# Side-chain swaps in a nanobody against peptide deformylase

Target, bacterial peptide deformylase: MAILPIRIWGDPVLTRRATAVDRITAEERKLISDMMDTMKAADGAGLAAPQVGVSKRIFVFRRGEELLALINPKITKREGGRKVGNEGCLSIPGVQGKVARHVRVVITGRNEKGKVVEYECEDGDEQGRAATCVQHELDHLDGVLYLDKLVPDTLVWVIEALDEDGEETVVLEETTAEEVKEAYKQRRLPPNVHIPDTLRERIERPESQAARKPIKPKAVKVKA

Starting nanobody, numbered sequentially along its chain: QVQLQESGGGLVQPGGSLRLSCSASGSDFSLYTMGWYRQALGKQRELVANISSDGSTKYIDSVKGRFTISRDNAKNMVYLQMNSLKPEDTAVYFCNARRISTKFYVRILNYWGQGTQVTVSS

Modelled complex:
């Protein structure tokens, strides 16, 4: 089992349309196994093959406690209306923003064994953000990032801080997709941007190094 | 979900010692910052000590040199050794598990135990 490098914004593979899988072979089964291990190690909710440099229509995701894979996925039903929620991406560490997604979807495809499968995914207590996740991961296969679907004025940097008791926390600083893209092109993220330890050693390109320091209070929205 | 269960509280004379234990359920224990908080009657809950995922520790000034926090990731346990206890250490002591999660978006996960009473009285 291999932990695969995660590609970050700026890599052309992330904005390319991924190619449908014609035949499912041992190569695809190994890729899916490695992607599941990579997603778990990075503490992710989902991972698309382009994020590990493979331009194939494959993603893995969590639905509650289940770890599932889909090859050539297609959403066949969208239900329950759309709800605005926070999203982030393993390929764009240090930021999050709000996107409107359908709260229930039905998604089909083949699993790693080649069997046709159909998954009902619903955001909620039982499954977590499964519906949002599969929509997010399917977008990756079309070269679409959540940055392309933001609710206006909702993108923030996640900045490491210490609270009054010296406990680790984060504060959120407003930004724009243009600013984030420019920071990634320059390979210089803002100081104290939060890159999780579970992800830091797994991304393909090193992030700017910054000393952690207490920050001045700003408006902070961190959801439990 | 993480469930936390404290043990080891009780009545002790000034100058005495107690060792608090906290067992945690669930995977990912090693990713959490584990902590002990205390709440004396009529006061707000305050941090006593914590130990981060990398083993770094912090203590409030009033317990430095007297209290030691430690963790055993293999057993999902965190401990607070309390020496040279003083009447002002009397409180309910709570185990806490805290983590910045970025699974999809940032959240602060924050779980508490039920608490264990420590009474320091002559």
């Amino acid at each position: 089992m291999a932990i695969l490098p995660i590609r970050i914004w700026g890599d052309p593979v992330l904005t390319r349309r991924a190619t449908a899988v014609d035949r499912i072979t041992a190569e695809e089964r190994k890729l899916i196994s490695d992607m599941m291990d990579t997603m778990k190690a990075a503490d992710g909710a989902g991972l698309a093959a382009p994020q590990v440099g493979v331009s194939k229509r494959i993603f893995v995701f969590r639905r509650g406690e289940e770890l599932l894979a889909l090859i050539n996925p297609k959403i066949t039903k969208r239900e329950g209306g759309r709800k605005v929620g926070n999203e982030g991406c393993l390929s764009i560490p240090g930021v999050q923003g709000k996107v409107a997604r359908h709260v229930r979807v039905v998604i089909t495809g083949r699993n790693e064994k080649g069997k046709v499968v159909e998954y009902e995914c619903e955001d909620g207590d039982e499954q977590g953000r499964a519906a949002t996740c599969v929509q997010h991961e399917l977008d990756h296969l079309d070269g679409v990032l959540y940055l392309d679907k933001l609710v206006p004025d909702t993108l923030v940097w996640v900045i490491e801080a210490l609270d009054e008791d010296g406990e680790e926390t984060v504060v959120l600083e407003e930004t724009t997709a243009e600013e984030v893209k420019e920071a990634y092109k320059q390979r210089r993220l803002p100081p104290n941007v939060h890159i999780p330890d579970t992800l830091r050693e797994r991304i393909e390109r090193p992030e700017s190094q910054a000393a952690r320091k207490p920050i001045k209070p700003k408006a902070v929205k961190v959801k439990a | 979900q993480v469930q936390l269960q404290e043990s080891g509280g009780g009545l002790v004379q000034p100058g005495g010692s107690l060792r608090l234990s906290c067992s945690a359920s669930g995977s990912d224990f090693s990713l959490y910052t584990m902590g002990w908080y205390r709440q004396a009657l009529g006061k707000q809950r305050e941090l006593v000590a914590n130990i981060s995922s990398d083993g770094s520790t912090k203590y409030i000034d009033s317990v430095k040199g007297r209290f030691t926090i430690s963790r055993d990731n293999a057993k999902n346990m965190v401990y607070l050794q309390m020496n040279s206890l003083k009447p002002e250490d009397t409180a309910v002591y709570f185990c806490n598990a805290r983590r910045i999660s970025t699974k999809f978006y940032v959240r602060i996960l924050n779980y508490w135990g039920q608490g264990t009473q420590v009474t320091v009285s002559s």

All structures and effects on binding here are computed, reflecting how a prediction model judges the interface, and none is measured.

## Step 1: Swaps to Leu98, Ile102 and Phe105

Q: The binder's Arg98 hydrogen-bonds to the backbone of target Glu168, while Thr102 and Tyr105 touch target Pro196 and Asn86, respectively. What happens with leucine in place of Arg98, isoleucine in place of Thr102 and phenylalanine in place of Tyr105?

A: The modelled interaction gets weaker, so the starting design remains the baseline, the best so far. The binder shifts: Ile102 reaches target Gln96, Val158 and His194, Leu98 loses the hydrogen bond, and Phe105 makes little contact. Binder Phe104 also loses its backbone bond to target Gly88. These losses may outweigh the gains.

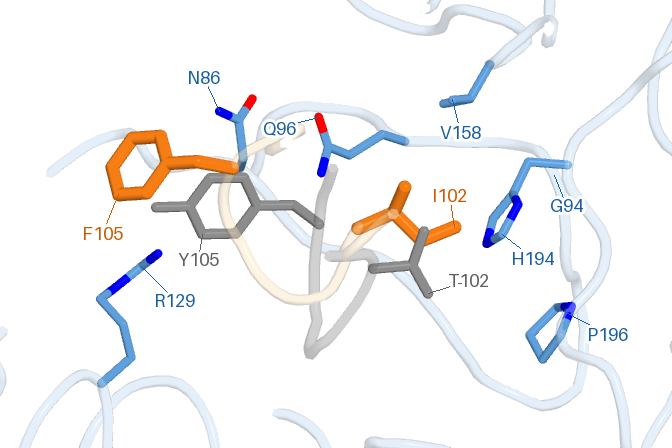
The Ile102 and Phe105 swaps (old side chains gray, new orange) near target Asn86, Gln96 and His194 (blue). Dashes in these pictures mark polar contacts in a single prediction; some don't hold up in repeat predictions, and the text doesn't count them.

## Step 2: Swaps to Pro103 and Ile106

Q: Lys103 forms a salt bridge with target Asp43. Val106 touches target Val158 and Val170 and bonds through its backbone to target Gln96. What about proline in place of Lys103 and isoleucine in place of Val106?

A: The pair is predicted to be strongly deleterious and is dropped. The binder cannot be placed reliably, so no contacts explain the result.

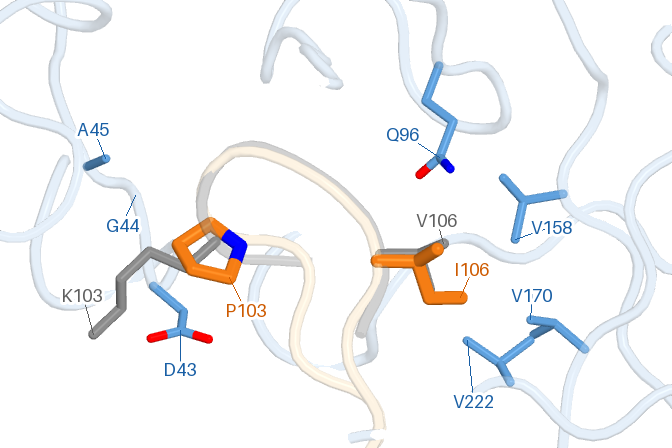
The Pro103 and Ile106 swaps with target Asp43, Gln96 and Val158.

## Step 3: Swaps to His50 and Phe103

Q: Asn50 hydrogen-bonds to target Glu167, and Lys103 pairs with target Asp43. How does the binder fare with histidine in place of Asn50 and phenylalanine in place of Lys103?

A: The modelled interaction weakens, and the baseline stands. His50 only grazes target Glu167, while Phe103 rests against target Asp43 and Arg62 without a salt bridge. Either lost polar contact could contribute.

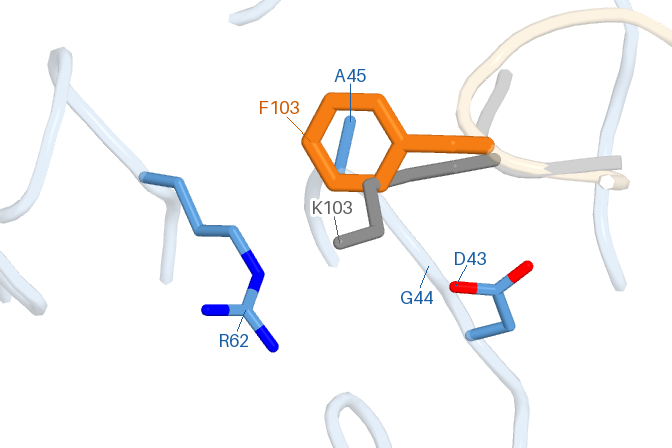
The Phe103 swap beside target Asp43 and Arg62.

## Step 4: Swaps to Thr31, Lys99 and Pro103

Q: Leu31 touches target Thr198, while Arg99 and Lys103 both pair with target Asp43. What follows from threonine in place of Leu31, lysine in place of Arg99 and proline in place of Lys103?

A: Predicted to be deleterious, these swaps are discarded. Thr31 and Lys99 find no lasting partner, and Pro103 only brushes the target's Asp43 loop. Loosening the hold on that loop is a plausible cause.

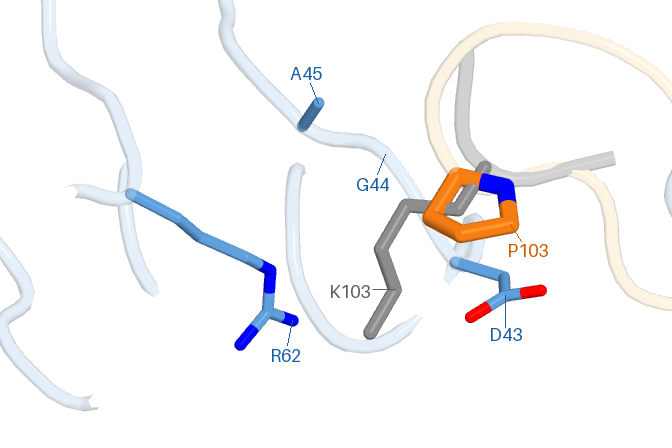
The Pro103 swap near target Asp43, Gly44 and Ala45.

## Step 5: Swap to Leu108

Q: Ile108 rests against target Val222. What does leucine in place of Ile108 do?

A: It is predicted to be beneficial and enters the baseline. Leu108 only skims target Glu168 through Val170, but elsewhere Lys58 gains a salt bridge to target Glu167, Tyr105 reaches target Gln96, and Val106 meets target His194. The different branching may help indirectly, by letting other residues settle.

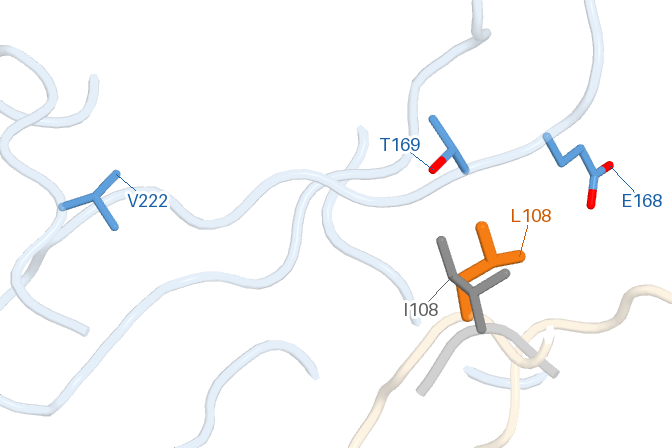
The Leu108 swap with target Glu168, Thr169 and Val222.

## Step 6: Swap to Asn105

Q: Tyr105 now lies across target Asn86, Glu87 and Gln96. What comes of asparagine in place of Tyr105?

A: The modelled interaction gets weaker, so tyrosine stays. Asn105 hydrogen-bonds to target Asn86, but the binder moves, and its Asn50 and Lys58 lose their bonds to target Glu167. The broad ring probably helps position the whole binder.

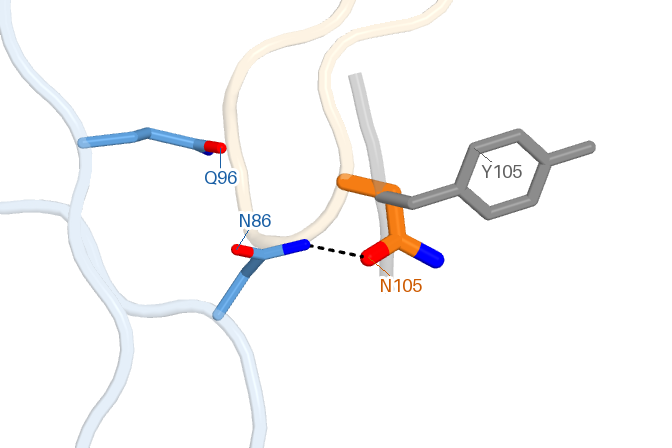
The Asn105 swap near target Asn86 and Gln96, with the old binder overlaid on the new pose.

## Step 7: Swaps to Met98 and Met104

Q: Arg98 pairs with target Asp163 and bonds to the target's Glu168 backbone. Phe104 nestles among target Ala45, Glu87, Arg129, Thr132, Cys133 and His136. What about methionine in place of both Arg98 and Phe104?

A: The modelled interaction gets much weaker, and neither swap is kept. Met98 loses both polar contacts. Met104 retains the backbone bond to target Gly88 but leaves target Arg129, Thr132 and His136. Lost charge pairing, reduced packing or both may be responsible.

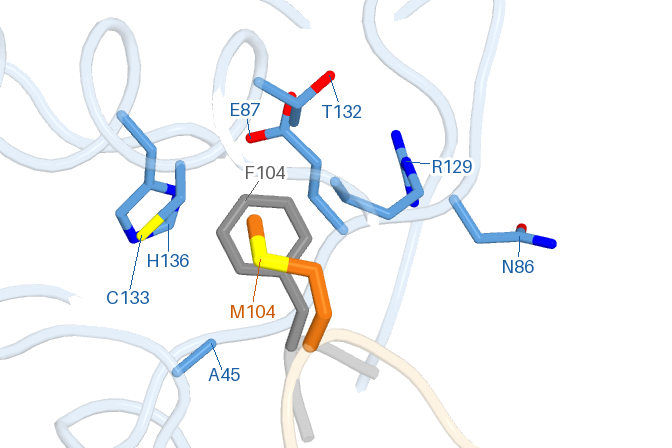
The Met104 swap among target Arg129, Thr132, Cys133 and His136.

## Step 8: Swaps to Lys33, Arg58 and Thr106

Q: Thr33 has no regular partner, Lys58 pairs with target Glu167, and Val106 contacts target Gln96, Val158 and His194. What happens with lysine in place of Thr33, arginine in place of Lys58 and threonine in place of Val106?

A: The trio is predicted to be beneficial and is carried forward. Lys33 and Arg58 both form salt bridges with target Glu167, and Arg58 also bonds to the target's Asp165 backbone. Thr106 preserves valine's contacts. Extra positive charge likely suits this acidic stretch, though no swap is tested alone.

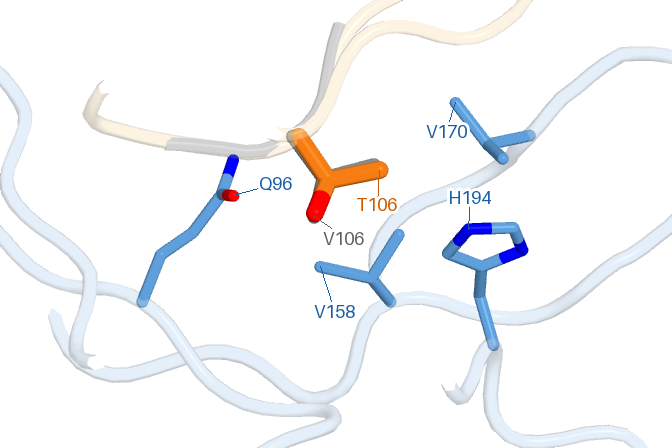
The Thr106 swap beside target Gln96, Val158 and His194.

## Step 9: Swaps to Asn104 and Ser105

Q: Phe104 touches target Ala45, Arg129, Thr132 and Cys133, while Tyr105 covers target Asn86, Glu87 and Gln96. How do asparagine in place of Phe104 and serine in place of Tyr105 fare?

A: Together they are predicted to be deleterious, leaving the baseline unchanged. Asn104 keeps the backbone bond to target Gly88 but otherwise meets only target Arg129, and Ser105 reaches only target Asn86. Small polar side chains probably cover too little surface.

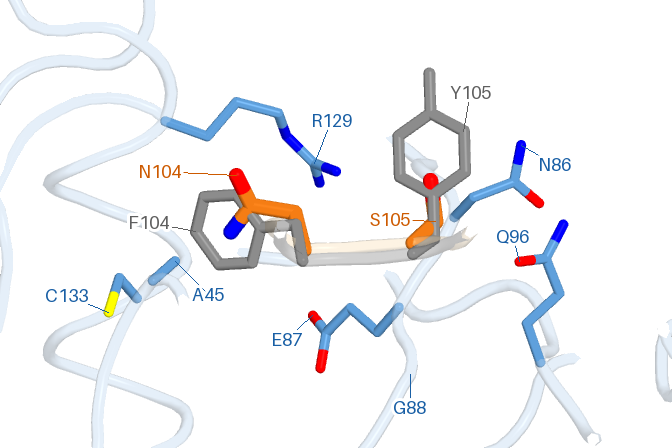
The Asn104 and Ser105 swaps near target Asn86, Gly88 and Arg129.

## Step 10: Swap to Ile58

Q: Arg58 engages the target's Glu167 side chain and Asp165 backbone. What is the effect of isoleucine in place of Arg58?

A: The modelled interaction weakens, so arginine remains. Ile58 makes no stable contact, and binder Leu47 leaves target Asp165, although binder Tyr37 gains a bond to target Glu167. This isolated swap suggests that the site rewards reach and positive charge.

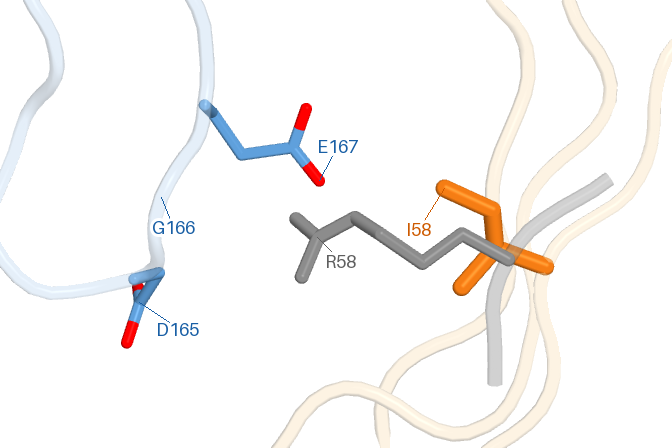
The Ile58 swap by target Asp165, Gly166 and Glu167.

## Step 11: Swaps to Gln100 and Gln106

Q: Ile100 sits against target Thr169, Val170 and His194, and Thr106 against target Val158 and His194. What about glutamine in place of both Ile100 and Thr106?

A: The predicted effect is strongly deleterious, and the baseline holds. No dependable binding arrangement emerges, so contacts offer no explanation. Long polar side chains may fit poorly on this partly hydrophobic patch.

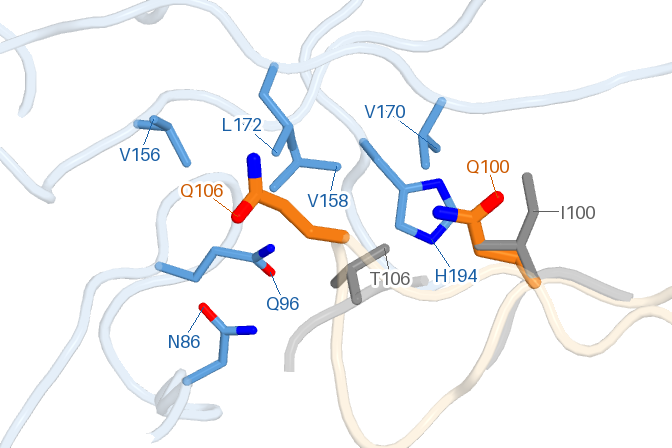
The Gln100 and Gln106 swaps, overlaid on the earlier pose, near target Val158, Val170 and His194.

## Step 12: Swap to Leu103

Q: Lys103 now shares a backbone hydrogen bond with target Asp43 and touches target Ala45 and the like-charged Arg62. What does leucine in place of Lys103 change?

A: The swap is predicted to be neutral and is not adopted. Leu103 keeps the backbone bond and touches target Gly44, Ala45 and Arg62. The charge seems dispensable, perhaps because nearby attraction and repulsion cancel.

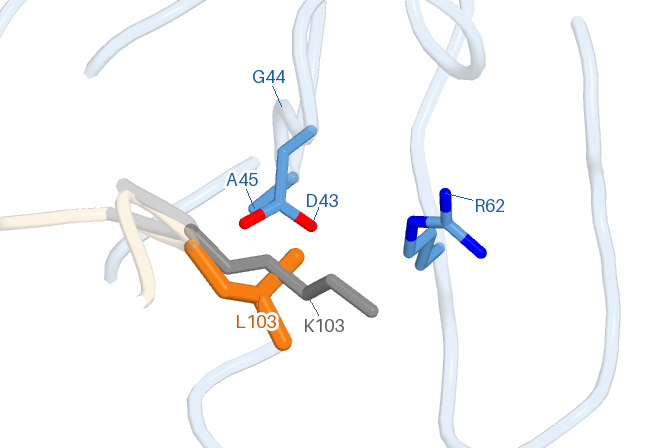
The Leu103 swap beside target Asp43 and Arg62.

## Step 13: Swaps to Met58 and Glu98

Q: Arg58 and Arg98 form salt bridges with target Glu167 and Asp163, respectively. What follows from methionine in place of Arg58 and glutamate in place of Arg98?

A: The modelled interaction gets far weaker, and both are dropped. The binder's placement is too uncertain to read contacts from, but removing two positive charges and adding a negative one plausibly disfavors this acidic surface.

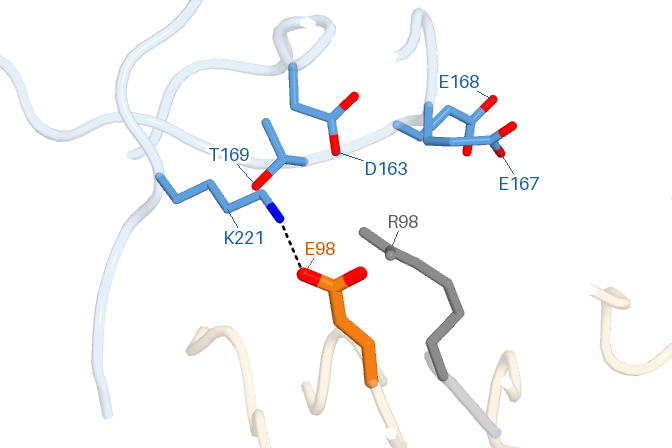
The Glu98 swap near target Asp163, Glu167 and Glu168.

## Step 14: Swaps to Pro58 and Phe105

Q: Arg58 holds target Asp165 and Glu167, while Tyr105 spans target Asn86, Glu87 and Gln96. How about proline in place of Arg58 and phenylalanine in place of Tyr105?

A: This pair is predicted to be deleterious and is set aside. Phe105 keeps tyrosine's partners, whereas Pro58 disengages and binder Leu47 leaves target Asp165. Losing arginine is the likelier cause, consistent with step 10.

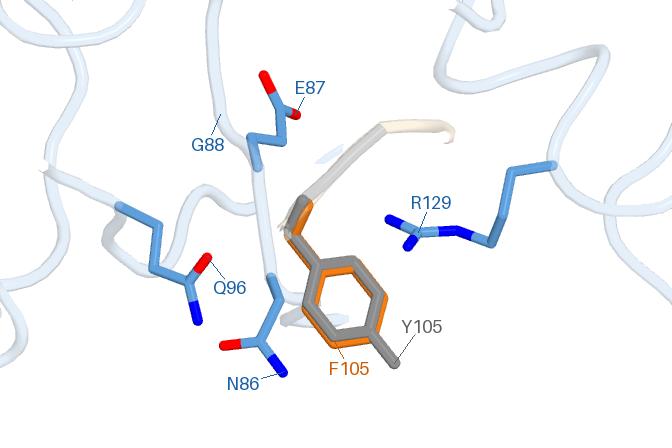
The Phe105 swap with target Asn86, Glu87 and Gln96.

## Step 15: Swaps to Ser50 and Tyr102

Q: Asn50 hydrogen-bonds to target Glu167, and Thr102 now bonds to target Ala42 and Asp43. What happens with serine in place of Asn50 and tyrosine in place of Thr102?

A: The modelled interaction gets stronger, giving a new baseline. Ser50 keeps the bond to target Glu167, and Tyr102 trades threonine's bonds for contact with target His194. Binder Leu47 gains a backbone bond to target Asp165 and contact with target Glu167. A closer fit around serine, added aromatic surface or both may help.

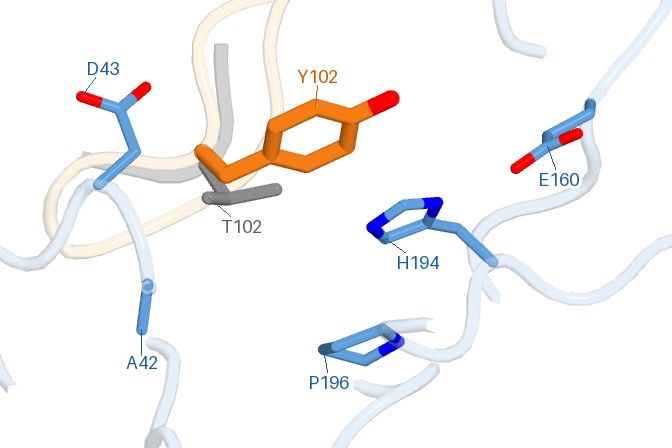
The Tyr102 swap with target Ala42, Asp43 and His194.

## Step 16: Swaps to Asp103 and His105

Q: Lys103 contacts target Asp43 and Arg62, and Tyr105 still covers target Asn86, Glu87 and Gln96. What comes of aspartate in place of Lys103 and histidine in place of Tyr105?

A: The swaps are predicted to be deleterious and are not retained. Asp103 has no persistent contact, and His105 loses target Glu87. Repulsion from target Asp43 and a smaller ring could each contribute.

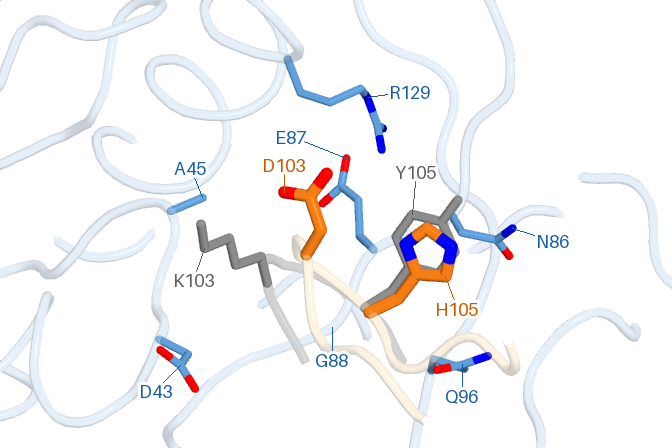
The Asp103 and His105 swaps near target Asp43, Asn86 and Glu87.

## Step 17: Swaps to Gly103 and Ile104

Q: Lys103 bonds to target Asp43 beside target Arg62, while Phe104 fills the site around target Arg129, Thr132, Cys133 and His136. What about glycine in place of Lys103 and isoleucine in place of Phe104?

A: The modelled interaction strengthens, and both join the baseline. The backbone bonds to target Asp43 and Gly88 survive, Ile104 touches target Arg129, Thr132 and Cys133, and Tyr102 gains a backbone bond and contact with target Asp43. Glycine's flexibility may let the loop settle while isoleucine supplies enough hydrophobic bulk, but their contributions cannot be separated.

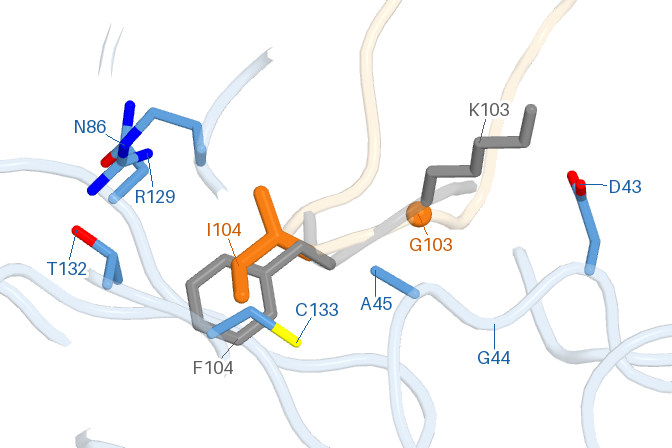
The Gly103 and Ile104 swaps among target Asp43, Arg129, Thr132 and Cys133.

## The resulting design and the target's preferences

The best design comes from step 17, with a modelled interaction far stronger than the starting nanobody's. It carries the swaps to Lys33, Ser50, Arg58, Tyr102, Gly103, Ile104, Thr106 and Leu108.

Final sequence: QVQLQESGGGLVQPGGSLRLSCSASGSDFSLYKMGWYRQALGKQRELVASISSDGSTRYIDSVKGRFTISRDNAKNMVYLQMNSLKPEDTAVYFCNARRISYGIYTRLLNYWGQGTQVTVSS

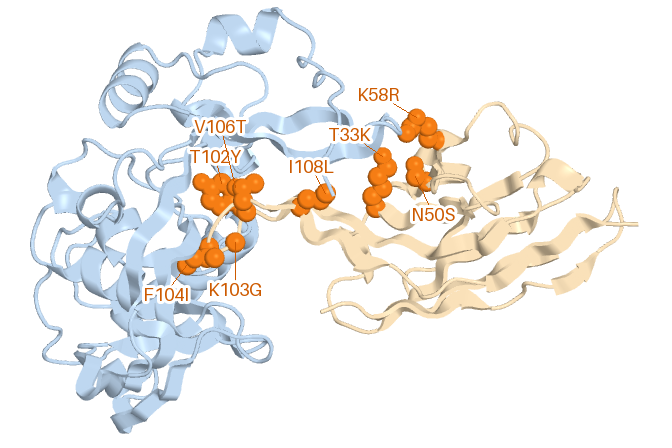
The final complex, with the target pale blue, the binder pale orange and the changed side chains as orange spheres.

The predictions favor positive side chains at binder positions 33, 58 and 98, facing the target's acidic stretch from Asp163 to Glu168, with a small hydrogen-bonding residue at 50. Binder Arg99 adds a salt bridge to target Asp43.

Along the binder's CDR3 loop, they favor shape and backbone bonding. Hydrophobic Ile100 and compact Thr106 meet the patch around target His194, while Tyr102 ends up against target Asp43, Leu90 and Pro196. Position 103 needs no charge and accepts glycine, at least alongside Ile104. Position 104 suits isoleucine or phenylalanine with its backbone bonded to target Gly88, 105 suits tyrosine, and 108 prefers leucine to isoleucine.

The predictions disfavor losing the positive charge at 58 or shrinking the ring at 105. On the less direct evidence of combined swaps, they also argue against replacing Arg98, proline or aspartate at 103, a small polar residue at 104, and glutamines at 100 and 106.